Notes on a minibinder for a Pelagibacterium STAS/SEC14 domain-containing protein

Target sequence: MLEFSQVRGNVAVVKASGQITGDDIDRIVADTESLLSEYEEIGLVADMTGLESMTAEAIAKDFASQFKFLGDWKRFPKAAVIAEPGWFEGLARTMGAILPQIEVRTFAPEEREQALEFASGVKADRIKG

Starting binder sequence: QPVPMNIFAAIEVYAVYRSAKKLLKELLGDELSDEEISERALEVAAEVYEDHAKILREYLENQ

Folding the sequences together gives this model.
Amino acid sequence: MLEFSQVRGNVAVVKASGQITGDDIDRIVADTESLLSEYEEIGLVADMTGLESMTAEAIAKDFASQFKFLGDWKRFPKAAVIAEPGWFEGLARTMGAILPQIEVRTFAPEEREQALEFASGVKADRIKG
Amino acid sequence: QPVPMNIFAAIEVYAVYRSAKKLLKELLGDELSDEEISERALEVAAEVYEDHAKILREYLENQ
């Protein structure tokens, strides 16, 4: 399950719980596109503390969304992930010491308020009138 | 030009890691330690990330 909650105009939390499905991805993509149609910059928090799995269909749709939003990279200047500590460092060690450049800031489960504060630091400018 | 990990990529990679970890515990939990299971789950996630990053990188280079 992915739940999208708009904290304010251009700041949202995506909360993962249990299994992420293809329908979950479809909804989050639509919600994200709606925000991008209204605002120049988007603040996002991905709260993944309740995430347990992701279906193959969801993986494929999420990869398509990475491709879809590739040109909009700089419109997500304050993106936060809340997940188990050290997951990114563990991934990087497995990849042979070459760290992927991460455009998101990672936060521990107890740092939820800090993640929200970070993501809220985006400009509230609307896309042209 | 490197393709940085964005929030959607981070969600996917972490979710693949969690999915693989759950499956490996169910299938091999009596044969492997928790650390070995986690390491193998990270290997699956890293492979998915690398394959997807290669595709995205090739797309950017052809623009």

The target was a STAS/SEC14 domain-containing protein from an unclassified Pelagibacterium. The binder's first helix lay against hydrophobic target strand residues, including L44, A46 and A79, and reached a loop bearing target E84. Its second helix covered target F63, F67 and L91, while its N-terminal loop made backbone hydrogen bonds with target Q101 and E103. All structures and binding effects described here were computed, not measured.

Each candidate was built on the working design, the best so far, and its changes were kept only where stated. Changes always refer to the binder.

Y17M/R18Y came out far behind the starting design in the prediction. Binder Y17 had hydrogen-bonded to target E84, and binder R18 had formed a salt bridge with it. The candidate could not be placed reliably, perhaps because that carboxylate lost both partners.

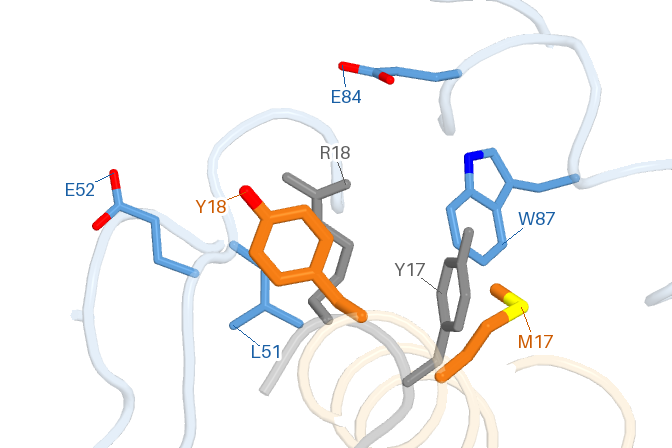
R18Y and Y17M, with old side chains in gray, new ones in orange, and target L51, E52, E84 and W87 in blue. Throughout, dashed lines are the polar contacts of just the one model drawn; a bond that most other predictions lack is treated as absent in the text.

Predicted affinity was lower for I7K/I11F/A15V/Y59F. No dependable bound structure emerged. Binder I7 had nestled among target L44, A46, A79 and V104, where burying a lysine would probably be costly, though the other changes may have contributed.

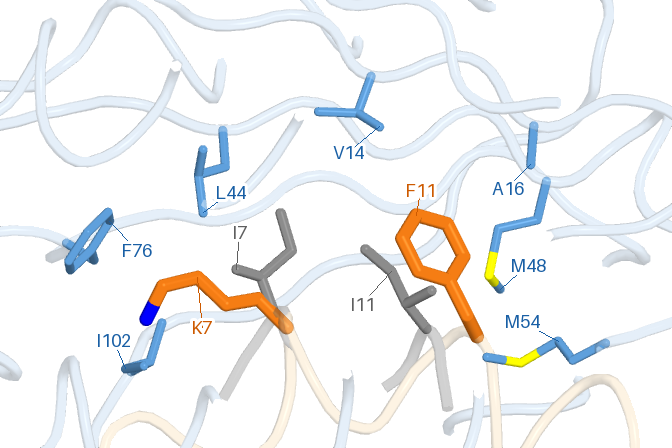
I11F and I7K near target L44, M48, M54 and I102.

With N6V/Y14V/Y17D/I55V, the modelled interaction got much weaker. The binder's placement was again uncertain. Valine could hardly fill the space binder Y14 had occupied among target M48, L51, A83 and W87, and aspartate at 17 may have repelled target E84.

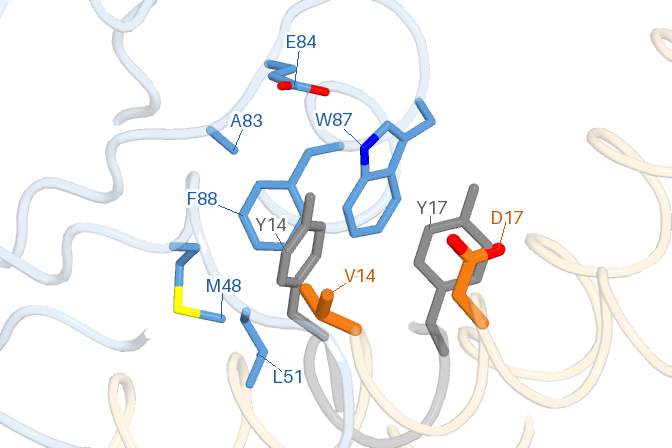
Y14V and Y17D beside target M48, L51, E84 and W87.

A15G/R18K came out ahead in the prediction and became the working design. The lysine preserved the salt bridge to target E84 and also leaned against target L51. Glycine only brushed target M54, on which alanine had rested. Either the added contact or a looser fit at 15 could have helped.

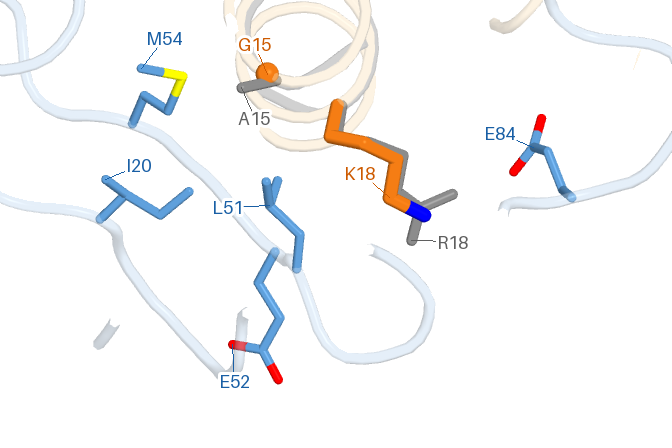
R18K and A15G with target L51, M54 and E84.

G15L/A46H was expected to reduce affinity sharply. Leucine reached target S53, M54 and I59, and histidine met target L91 instead of T94. However, binder M5 lost its backbone hydrogen bonds to target Q101 and E103, suggesting that the added bulk disturbed how the binder sat.

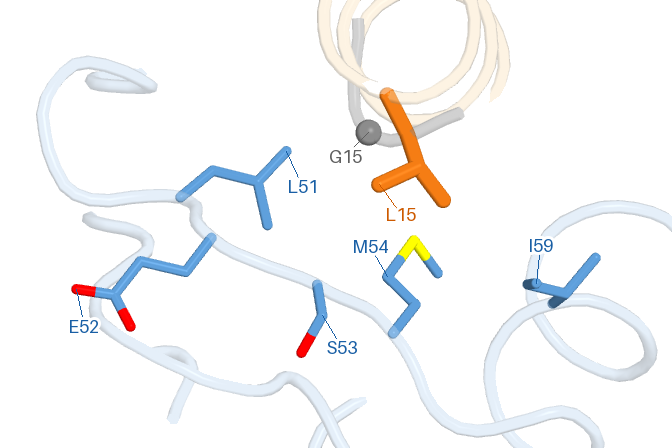
G15L next to target S53, M54 and I59.

Y14F/S19A weakened the modelled interaction. Phenylalanine retained much of the tyrosine's hydrophobic contact, but removing both hydroxyls eliminated hydrogen bonds from position 14 to target E84 and from 19 to the backbone of target M54. Those losses, along with that of binder M5's backbone pairing, plausibly explained the decline.

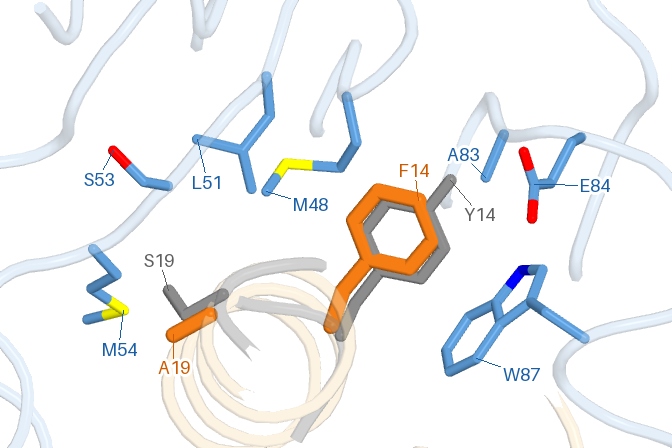
Y14F and S19A among target M48, S53, M54, E84 and W87.

For A9Y/G15F, predicted affinity was lower. Tyrosine stayed against target Q66, and phenylalanine spread across target L51, S53, M54 and I59. Binder E12 left target I59 and binder M5 lost its backbone bonds, again hinting that bulk at 15 was accommodated at a cost elsewhere.

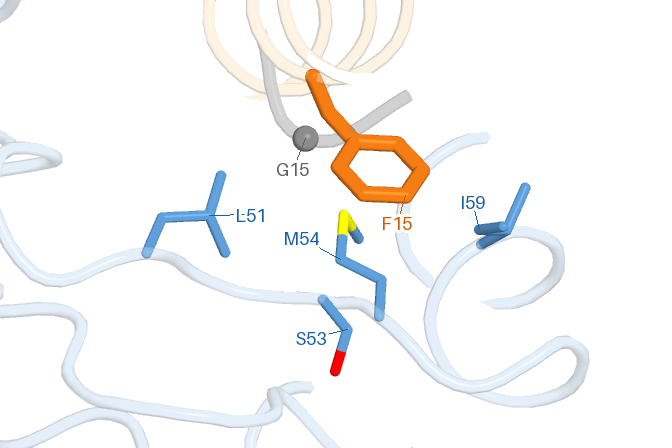
G15F with target L51, S53, M54 and I59.

I11V/I55T left predicted affinity about the same and was not kept. Valine held target M48 but let go of target A46, while threonine held target F63 but not F67. A new salt bridge from binder K21 to target E84 may have offset the trimming.

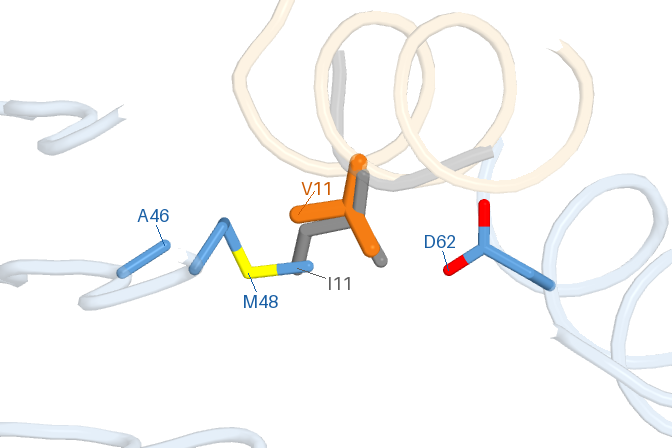
I11V near target A46, M48 and D62.

The P4E/Y14W candidate fell behind in the prediction. Tryptophan extended to target F88 but lacked the tyrosine's hydrogen bond to target E84. Position 4 moved from target E103 to Q101, and binder M5's backbone pairing disappeared. The larger ring apparently did not compensate.

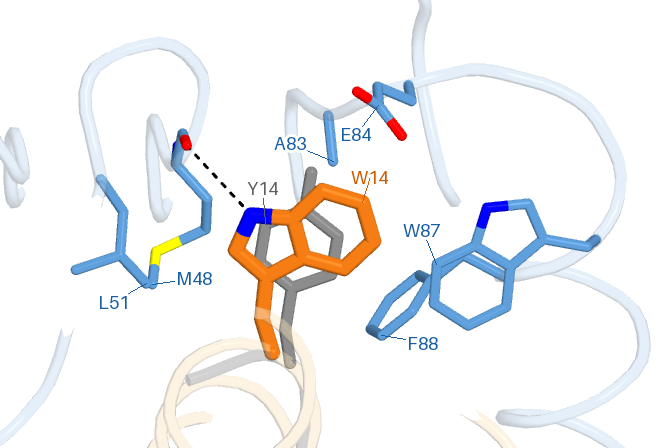
Y14W among target M48, E84, W87 and F88.

F8L/A45F gave a much lower predicted affinity. Leucine lost the phenylalanine's contact with target T32 and lay along target D62, S65, Q66 and F69, while the new ring at 45 pressed on target L91. Binder M5 lost its backbone bonds, so either change may have unseated the N-terminal loop.

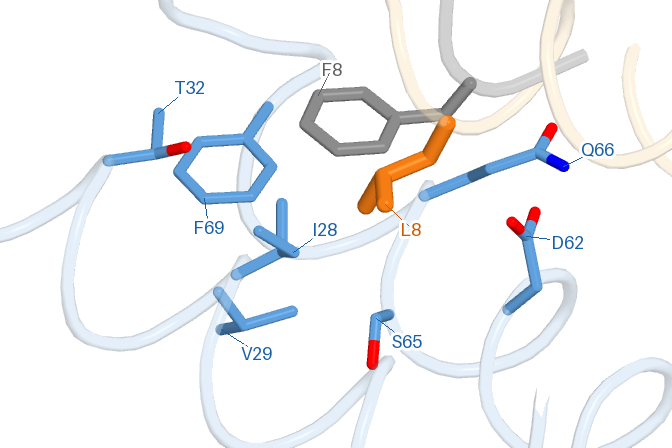
F8L with target T32, D62, S65, Q66 and F69.

A10V/V16T/Y17L/L56R made the modelled interaction far weaker. Leucine at 17 gave up the hydrogen bond to target E84. Arginine at 56 left the rings of target F63 and F67, natural partners for leucine, and hydrogen-bonded to target Q66. The whole binder shifted, obscuring individual effects.

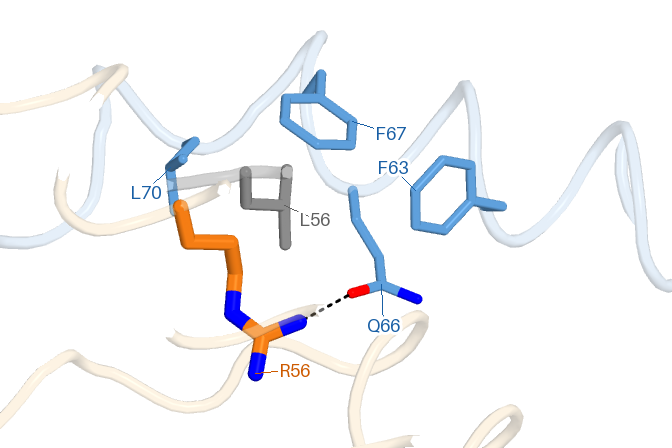
L56R beside target F63, Q66, F67 and L70.

S19T/S38R was expected to enhance affinity, and both changes joined the working design. Threonine preserved serine's contact with target S53 and its hydrogen bond to the target M54 backbone. Position 38, previously unengaged, now formed a salt bridge with target E84 and a hydrogen bond to the target G86 backbone. These gains may have outweighed the nearby positive charge of target R93 and the loss of binder M5's bond to target E103, although neither change was tested alone.

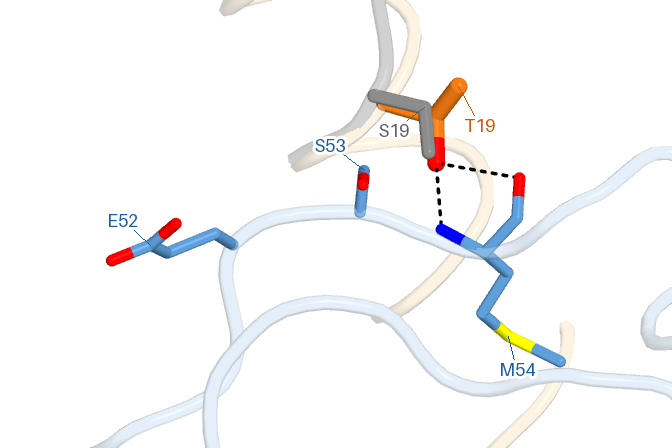
S19T next to target E52, S53 and M54.

Predicted affinity was far lower with P4T/Y17K. Threonine touched target W73 as proline had. Lysine, despite its charge, bonded to the backbone of target W87 instead of pairing with target E84, and binder Y14 lost its bond to the target E84 backbone. A positive charge seemed a poor substitute for tyrosine's shape and hydroxyl.

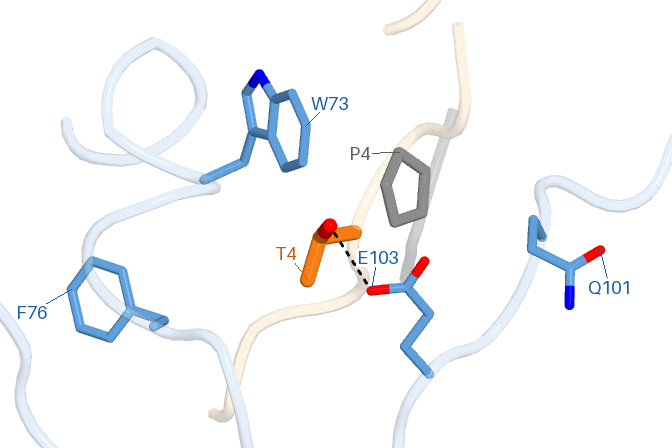
P4T near target W73, Q101 and E103.

Q1S/L23A/H52R/L60A came out roughly level in the prediction, so the working design stood. Positions 1 and 23 made no lasting target contact before or after, and arginine lay against target F63 as histidine had. Alanine at 60 nearly lost target L70, suggesting that this contact was dispensable.

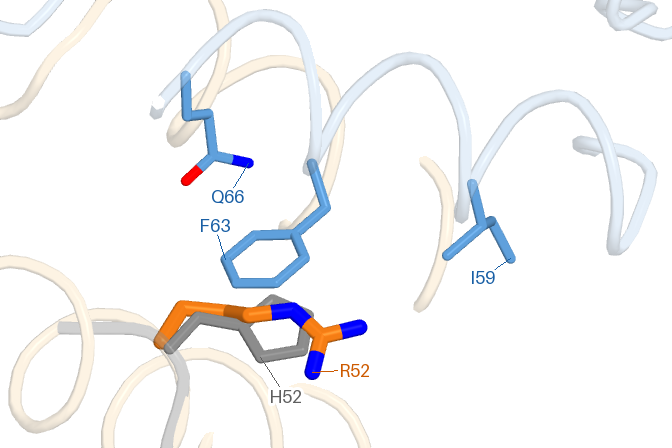
H52R with target I59, F63 and Q66.

The modelled interaction got weaker with M5W/I11T. Tryptophan added contacts with target W87, F88, L91 and P100, while threonine left target A46 and hydrogen-bonded to target D62. Binder Y14 and K18 each lost a polar link to target E84. Crowding at 5 or polarity at 11 could have been responsible.

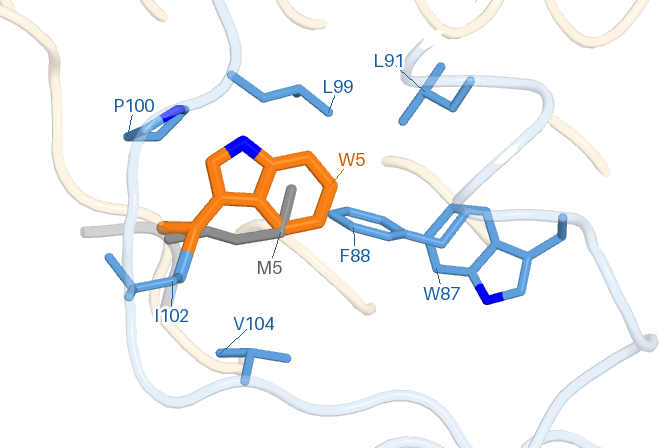
M5W among target W87, F88, L91, P100 and I102.

Y17H/Y49E/E50Q/Y59W landed far behind in the prediction. Histidine engaged target W87 in place of E84, glutamate brought a charge against hydrophobic target M95, and glutamine only grazed that methionine. Tryptophan kept tyrosine's partners, target F67 and L70, making the other changes likelier causes.

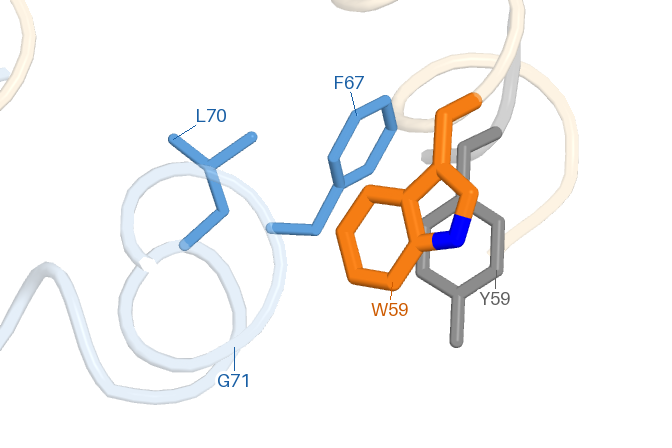
Y59W beside target F67, L70 and G71.

Predicted affinity was higher for V3P/L27E/E50M/L60A, which became the working design. Proline settled against target L70 and W73, where valine had found no regular partner. Position 50 moved from target M95 to L99 and P100, a nonpolar patch suited to methionine. Position 27 stayed off the interface and alanine at 60 only skimmed target L70, so the new hydrophobic contacts were the likelier source of the gain. It came despite binder K18 losing its salt bridge.

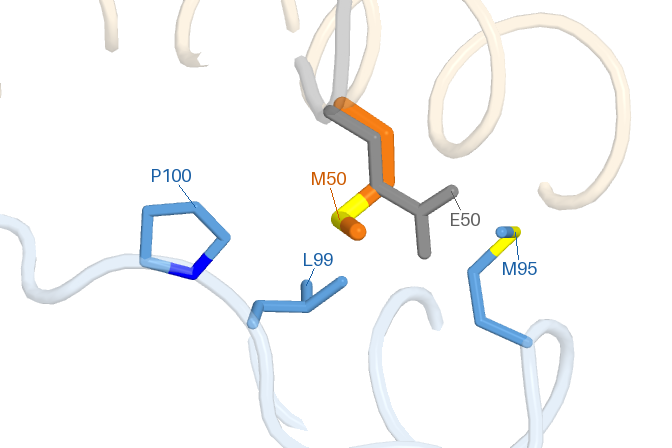
E50M with target M95, L99 and P100.

P3V/H52K was expected to reduce affinity greatly. Valine withdrew from target L70 and W73, and binder M5, I7 and A10 each lost a contact. Lysine still lay against target F63. Since arginine had been tolerated at 52, losing the proline seemed the more probable cause, though this was not isolated.

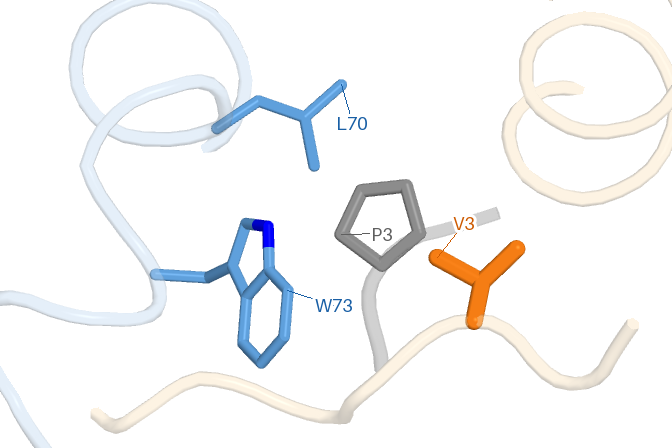
P3V next to target L70 and W73.

The best design carried V3P/A15G/R18K/S19T/L27E/S38R/E50M/L60A. It came out far ahead of the start in the prediction, with a confidently modelled interface.

Final binder sequence: QPPPMNIFAAIEVYGVYKTAKKLLKEELGDELSDEEIRERALEVAAEVYMDHAKILREYAENQ

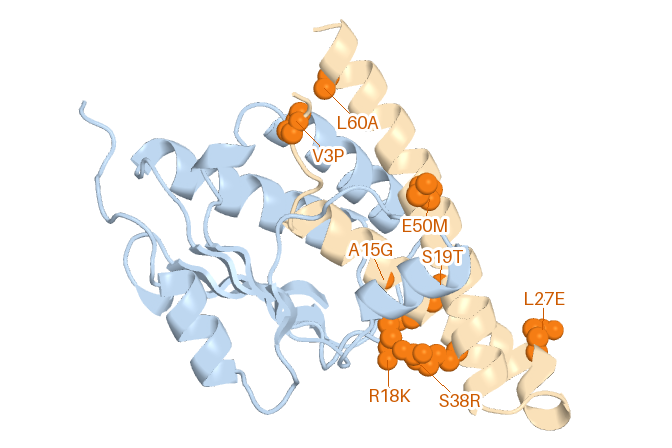
The whole final complex, with the target in pale blue, the binder in pale orange and side chains that differ from the start as orange spheres.

Because changes always came in groups, preferences at single positions remained inferences. The predictions favored a hydrophobic center, with binder I7 and I11 against the target strands, binder F8 between target T32 and F69, and binder L56 and Y59 over the target's F63, F67 and L70 patch. Around target E84, they favored binder tyrosines at 14 and 17, supported by positive charges at 21 and 38. They also favored proline at 3 against target W73, a very small residue at 15, a hydroxyl at 19, methionine at 50, and a binder M5 backbone able to pair with the target loop at Q101 and E103.

The predictions argued most consistently against replacing binder Y17, since every candidate that did so fell far behind. They also disfavored replacing binder Y14, adding bulk at 15, and putting charges at hydrophobic positions 7, 49 or 56.